# An antibody interface on ribosomal protein bS1c

The surface this antibody Fv covers on small ribosomal subunit protein bS1c (rps1) of *Porphyra purpurea* consists mostly of strands and loops, with hydrophobic side chains lying among lysines and arginines. All structures and binding outcomes described here are computer predictions, not measurements.

Target: MTKNNESFTHRNFAAVLQKYKYDLNLGDIVAGTIFSFELNGVLVDIGTPVSAYLPIQEVSSNQELNNFNSLNINDTREFFLLDYNVESRQLILSIRRLEYIRAWKRIRQLLAEDSLLDVRIKGFNKGGMIVNLEGISGFVPNSHLNNFSKNTSSTNKFIKLKLLNVEEKSNNLILSHRRALIAQASSNLIVGNIIEGVINQITPYGLFIKAGNLKGLVHISEINVKQVERIPSQFKIGDTIKAVIIHVDKKQGRLSLSMKHLK

Starting design: VH: QVQLVESGGGVVQPGRSLRLSCAASGFTFSEYAMYWVRQAPGKGLEWVALIWYDGEYKYYADSVKGRFTISRDNSKNTLYLQMNSLRTEDTAVYYCAKDFYEDFWDNPGAFDIWGQGTLVTVSS VL: QSALTQPASVSGSPGQSITISCTGTSGDVGDWNYVSWYQQHPGKAPKLMIADVDDRPSGVSNRFSGSKSGNTASLTISGLQSEDEADYYCSSYKDRSYWVFGGGTKLTVL

Structure prediction before any mutation:
Amino acid sequence: MTKNNESFTHRNFAAVLQKYKYDLNLGDIVAGTIFSFELNGVLVDIGTPVSAYLPIQEVSSNQELNNFNSLNINDTREFFLLDYNVESRQLILSIRRLEYIRAWKRIRQLLAEDSLLDVRIKGFNKGGMIVNLEGISGFVPNSHLNNFSKNTSSTNKFIKLKLLNVEEKSNNLILSHRRALIAQASSNLIVGNIIEGVINQITPYGLFIKAGNLKGLVHISEINVKQVERIPSQFKIGDTIKAVIIHVDKKQGRLSLSMKHLK
Amino acid sequence: QVQLVESGGGVVQPGRSLRLSCAASGFTFSEYAMYWVRQAPGKGLEWVALIWYDGEYKYYADSVKGRFTISRDNSKNTLYLQMNSLRTEDTAVYYCAKDFYEDFWDNPGAFDIWGQGTLVTVSS
Amino acid sequence: QSALTQPASVSGSPGQSITISCTGTSGDVGDWNYVSWYQQHPGKAPKLMIADVDDRPSGVSNRFSGSKSGNTASLTISGLQSEDEADYYCSSYKDRSYWVFGGGTKLTVL
């Protein structure tokens, strides 16, 4: 082993580390011990002769958390080996990138398991609800909120959701309350069973029924409408009705009802 | 980047048939109800047909009921209009349109995004 | 044939506000809140301006607003601009028919 580092070059980085029995590559996850705080970063000992540095912007994916308050000298933890800075001759570490990789691994697992999730509400816009799952922003379209009341008092409370669509490249999560509600109620949602609910919405094509948190549709073909009578003259929002479950679409979170099959 | 492209228009004689297609891209086609709307030259808009997101329910204007059939193939992201027993009053630009809301489940919607249209001329 | 009645034309000067009416019946505009408005420039496809009586889609100027009273829906365009010159159509759900359009209104910006 030579002690002379003046011959060290960037193209020889992996070769130098292997010469010292260090098998490190960019993109590896390494263990390191924090030993010094600087103004714009943290010095970390990863067990190599090459200095390792965690810049402040690489502490967290949340810019408000890009400070050193969560880090302590002599803490040992894992880091992502992000890059090598030629000018400073330092390995560049990242917690932010590590958090991202781990968050997406969990997201893919939750999607594969079709998991029922408790997810924090972060806010609302005109198109729906904004949520946070594993530190990643997600969206619940209005059509997937059912009867959930949008108001600022719900911010930071939790809502039951399922993942509907994920796209890592666009950092895009779409979630559904409607699908989660159907899943929670699945033991009681049997075709042929009678459900009682309140008319929540009257449309030209049918009646939307609220039964607790569930929303079901009685299509106009499933209503015994008197000849020439208009739906608004037969039914009012707030009326209680009984209907038979004729179809449960668990994938889309839809409950189809009929008033024609009552005894 | 939602895009709808109609095709299949042309000149046909009265009593003949024609099939229109509408290729959809840029959105999840299987989540939305779809429409056909037509516009005779120099005239206003006329709704022709509606199909739900899964094809379970189909609705037609009285002027075309029994002659036109709307259909969709969600695996090909394509909407169709089969027009039989064509009449001279069916001459129009035919537009396909995507519903503003998903699947009509919460709202009947509106004609959100329109194609550029395809001309159907029925003349002898 | 159109089931909804619109004026054939309206006009206004730049900067003014105008209102286009759409009169139906209790079976469509009156009882249902599914009125929508469309702008169509010559040779182009219609563009959705207002859904559900007063819901303005993303990307539509806040100069456009909708309302209804009884059997009449209204589209109001404030601060008229030359590019607002177009044909305007209303549409509604209707009892026993699913969609009807108005006959259209030609807006001229003087």

HC and LC mark the binder's heavy and light chains, and residues without a prefix belong to the target. Numbering is sequential along each chain.

## The heavy-chain rim and LC CDR-L1

The first candidate is HC E31T/Y57L. HC E31 has no steady partner, while HC Y57 rests against H219. Carrying both changes, the binder is predicted to attach less firmly. It cannot be placed reliably on the target. Losing the ring beside H219 may matter, but the two changes are not separated.

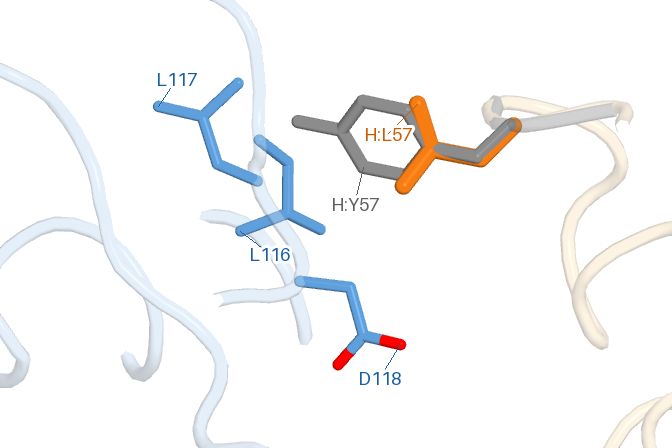
HC Y57L near L116, L117 and D118, with the old binder overlaid on the new pose (old side chain gray, new orange, target blue). These views use one predicted model apiece and draw its polar contacts as dashes; the discussion ignores those that don't recur across predictions.

HC P108V/LC W32H alters a proline touching Y205 and a tryptophan covering I202, T203, P204 and P232. The computed verdict is reduced binding. No dependable pose emerges, and either change could be responsible.

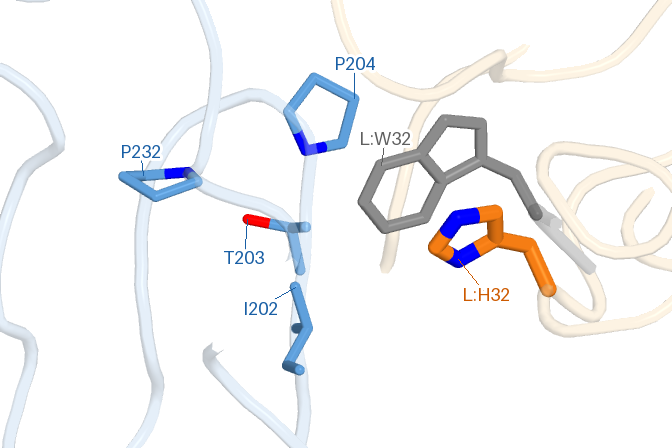
LC W32H with I202, T203, P204 and P232.

The next candidate makes LC W32H alone, over the same four residues. In the prediction, this seems to hurt binding. The pose is again uncertain, but histidine is plausibly too small and polar for this largely nonpolar patch.

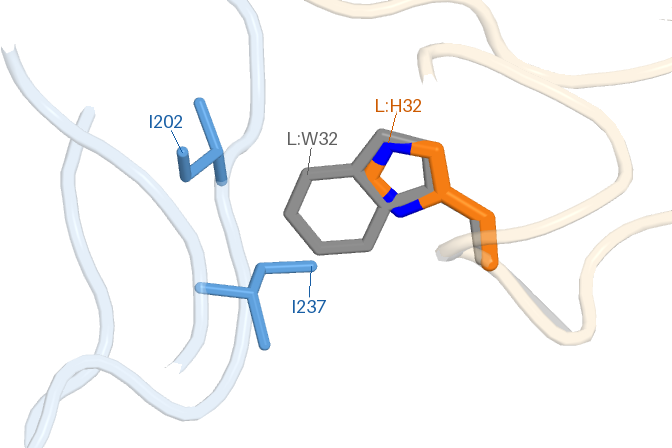
LC W32H near I202 and I237, with the old binder overlaid on the new pose.

LC W32Y/A51Y puts tyrosine on that patch and replaces a framework alanine with no steady contact. Under this pair, the interface is expected to become stronger, and the candidate replaces the starting design as the baseline. LC Y32 retains T203, P204 and P232, while LC Y51 has no steady partner here. Elsewhere, HC W105 and LC Y93 gain contacts with Y205, and LC S26 loses a hydrogen bond to R230. Tyrosine may preserve a broad aromatic face that histidine lacks, though neither change can take sole credit.

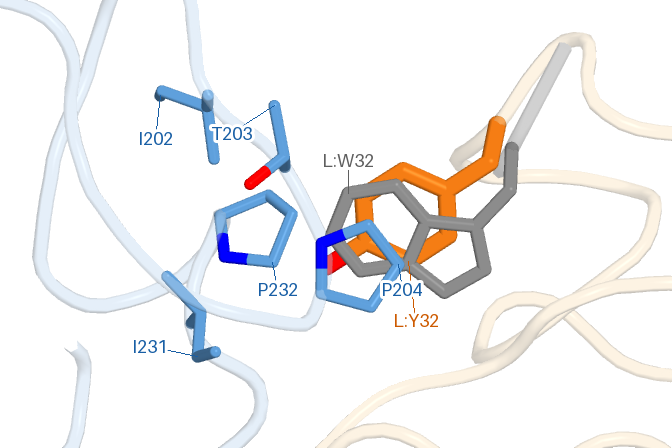
LC W32Y with I202, T203, P204, I231 and P232.

## Heavy-chain contacts around L217 and R254

HC W52Y/LC Y51A shrinks a tryptophan lying against Y205, L217 and H219, and restores the framework alanine. Applied to the baseline, the pair is predicted to be strongly detrimental to binding. No reliable pose results. Tyrosine may be unable to span all three residues, but the reversion could also contribute.

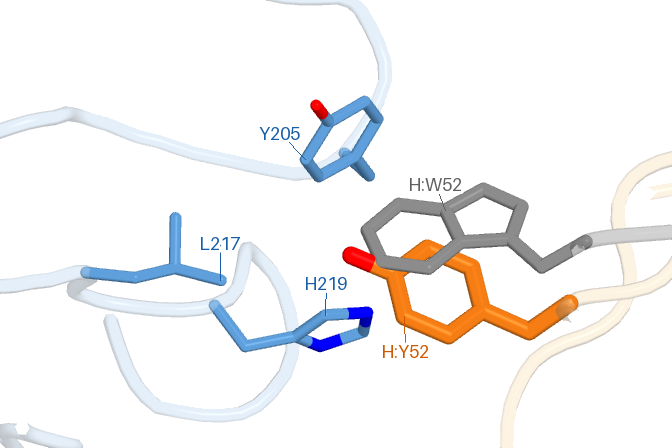
HC W52Y with Y205, L217 and H219.

HC D103N/LC Y51A makes the same reversion and neutralizes an aspartate salt-bridged to R254. With these changes, the binder is expected to attach far less firmly. Its placement is unresolved. Lost charge pairing is a reasonable explanation, again confounded by the reversion.

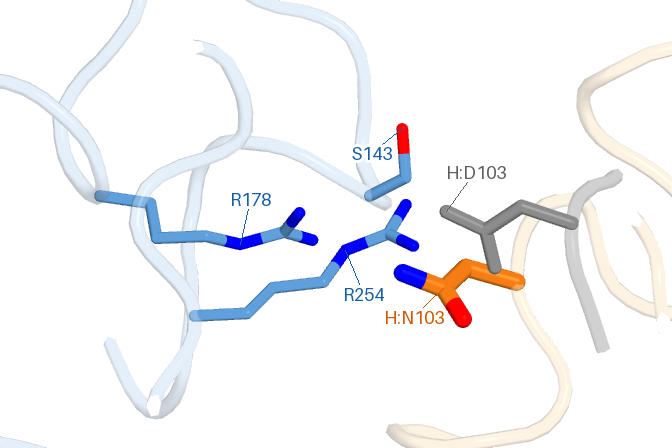
HC D103N with S143, R178 and R254.

## LC CDR-L1 beside R230

LC G27T adds a branched side chain where glycine only grazes R230. The predicted verdict is reduced binding. With no trustworthy pose, the contacts offer no explanation.

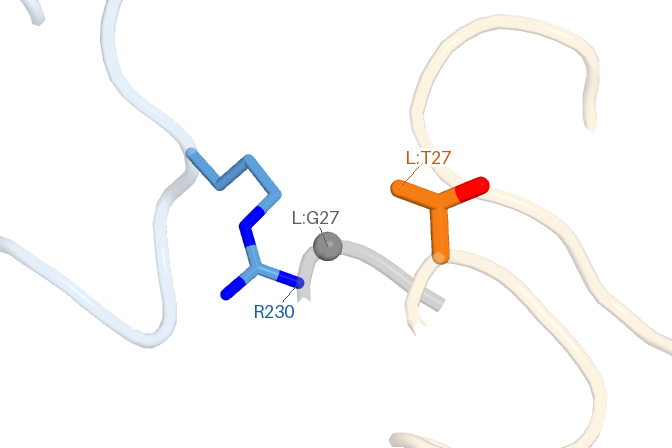
LC G27T beside R230.

LC G27S replaces the same glycine with an unbranched residue. As modelled, this seems to help binding, and it enters the baseline. LC S27 settles against R230, while HC E102 loses a hydrogen bond to S143. Since serine and threonine both carry a hydroxyl, the contrast suggests that this loop accommodates a small side chain but not threonine's extra methyl group.

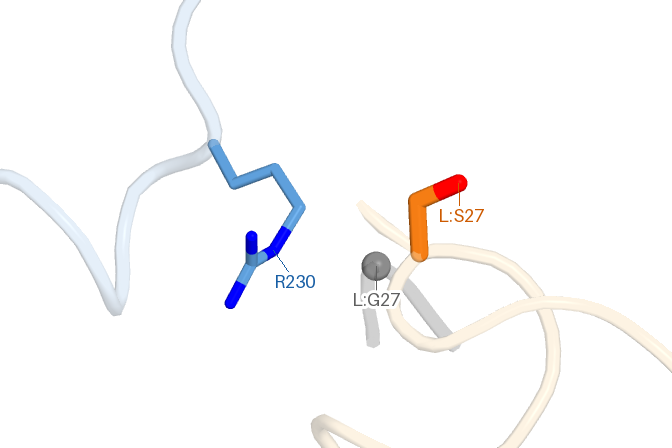
LC G27S beside R230.

## HC CDR-H3 and the surface around S143

HC E102R reverses the charge of a glutamate that just brushes P141. Under this change, the predicted interface becomes neither clearly stronger nor weaker, so the baseline stands. The arginine finds no steady partner, and packing elsewhere shows both gains and losses. Charge apparently matters little at this position.

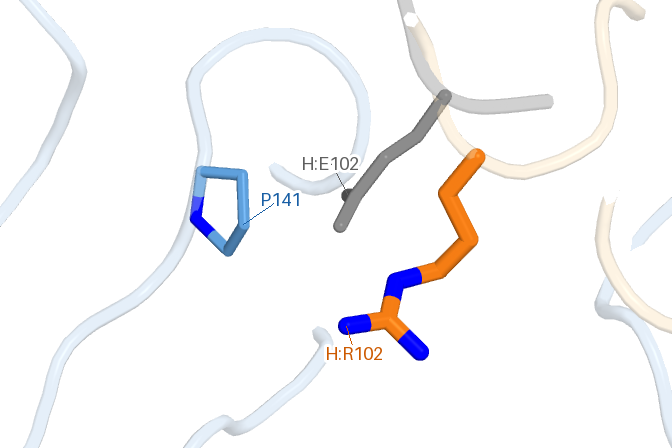
HC E102R beside P141.

HC D106L replaces an aspartate that touches S143 and forms a salt bridge with K215. The change is predicted to be highly detrimental to binding. No convincing pose is found. Leucine branches much as aspartate does but cannot pair with lysine, which probably accounts for the loss.

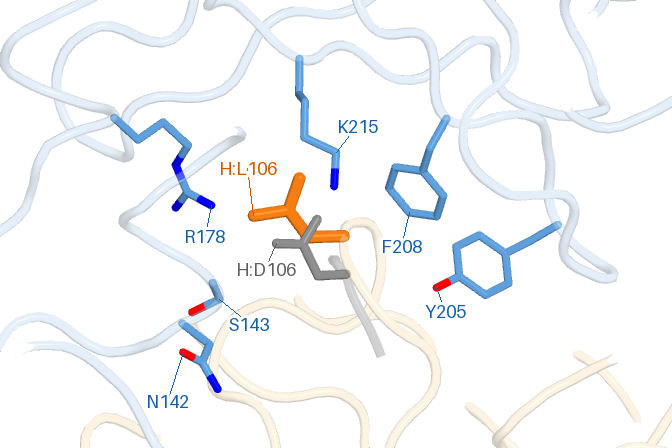
HC D106L with N142, S143, R178, Y205, F208 and K215.

HC E102Y puts an aromatic ring in place of the glutamate at the edge of P141. Carrying it, the binder is predicted to attach far more firmly, and this becomes the baseline. The tyrosine lies against P141, H144, L164 and I174 and makes a backbone hydrogen bond with S143. R254 exchanges its salt bridge with HC D103 for one with HC D54, although the latter also comes near the like-charged D249. The ring likely fills a mostly hydrophobic site that neither glutamate nor arginine can use.

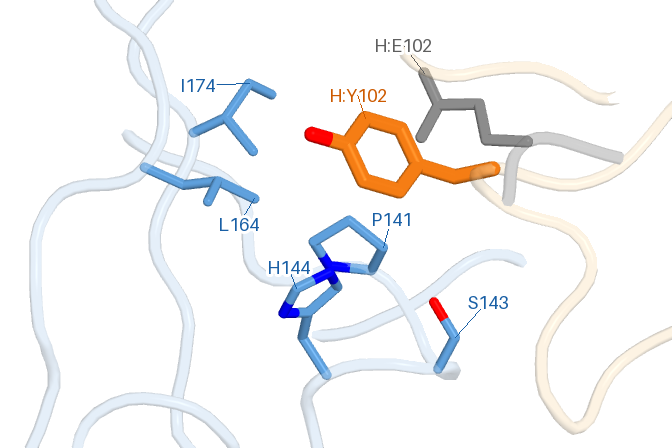
HC E102Y with P141, S143, H144, L164 and I174.

HC D103Y replaces the neighboring aspartate, which now hydrogen-bonds to S143 and H144 and pairs with R178. The computed verdict is greatly reduced binding. The complex has no well-defined arrangement. A small acid seems to suit this polar site, a reading also consistent with the asparagine candidate.

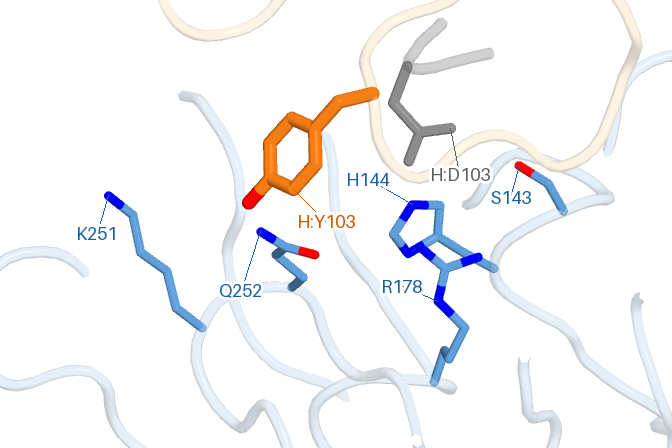
HC D103Y with S143, H144, R178, K251 and Q252.

## LC CDR-L3 between P204 and I231

LC Y93W enlarges a ring that sits on P204 and Y205. In the prediction, it seems to hurt binding badly. The tryptophan touches I202, T203, P204 and I231, but no longer Y205, and the binder adopts a different pose. The larger ring may not fit the original arrangement.

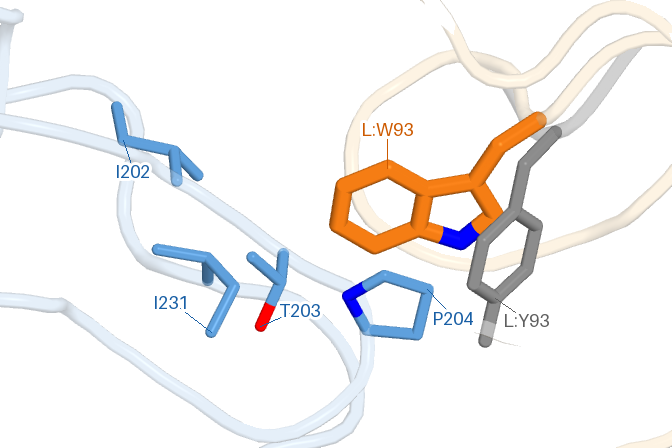
LC Y93W near I202, T203, P204 and I231, with the old binder overlaid on the new pose.

LC D95A trims an aspartate that touches I231 and hydrogen-bonds to its backbone. Under this change, the interface is expected to become weaker. The alanine contacts E229 instead. The light chain gains contacts elsewhere, but HC W52 loses its packing with L217, as does HC Y53 with Q252 and R254. The aspartate's hydrogen bond may therefore help orient the whole Fv.

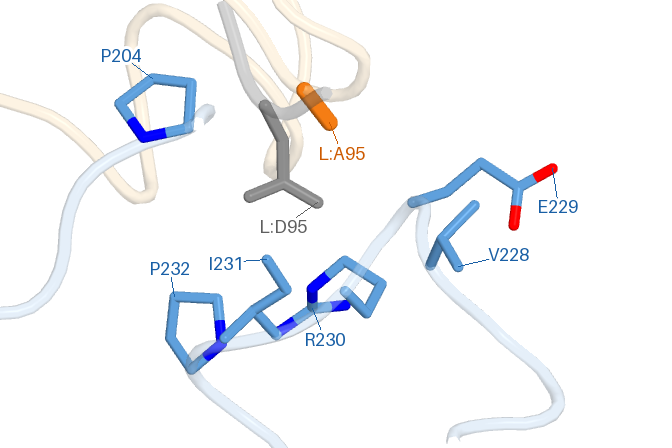
LC D95A with P204, V228, E229, R230, I231 and P232.

## The interface as a whole

The best design of the series carries HC E102Y and LC G27S/W32Y/A51Y. It has a confidently modelled interface and is predicted to bind far better than the starting design.

Final design: VH: QVQLVESGGGVVQPGRSLRLSCAASGFTFSEYAMYWVRQAPGKGLEWVALIWYDGEYKYYADSVKGRFTISRDNSKNTLYLQMNSLRTEDTAVYYCAKDFYYDFWDNPGAFDIWGQGTLVTVSS VL: QSALTQPASVSGSPGQSITISCTGTSSDVGDYNYVSWYQQHPGKAPKLMIYDVDDRPSGVSNRFSGSKSGNTASLTISGLQSEDEADYYCSSYKDRSYWVFGGGTKLTVL

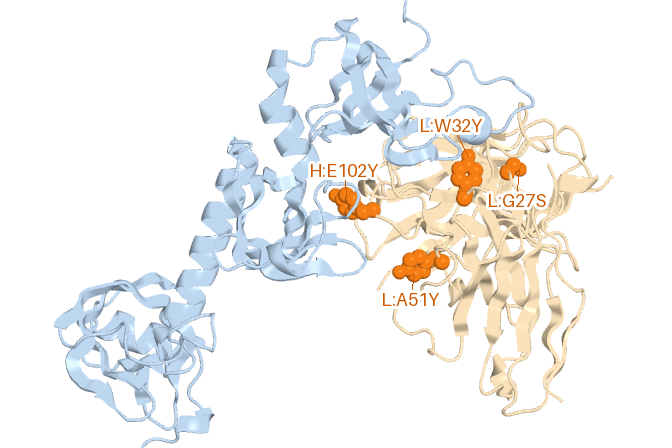
The final complex, with the target pale blue, the binder pale orange and side chains that differ from the start as orange spheres.

The predictions favor an HC CDR-H3 that matches rings to nonpolar surfaces and acids to basic residues. The clearest preferences are tyrosine at HC 102, against P141, L164 and I174, and aspartates at HC 103 and HC 106, facing R178 and K215. Between them, HC F104 covers Y205 and HC W105 packs broadly around F208 and L217, though neither is varied. In CDR-H2, HC W52 and HC Y57 appear worth keeping, on the evidence of paired changes only.

On the light chain, the predictions favor serine at LC 27 beside R230, tyrosine at LC 93 over P204 and Y205, and aspartate at LC 95 for the backbone of I231. Tyrosines at LC 32 and LC 51 are supported as a pair, the latter touching K126 in the final complex. The predictions argue against removing the acids at HC 103, HC 106 or LC 95, and against threonine at LC 27, histidine at LC 32 or tryptophan at LC 93.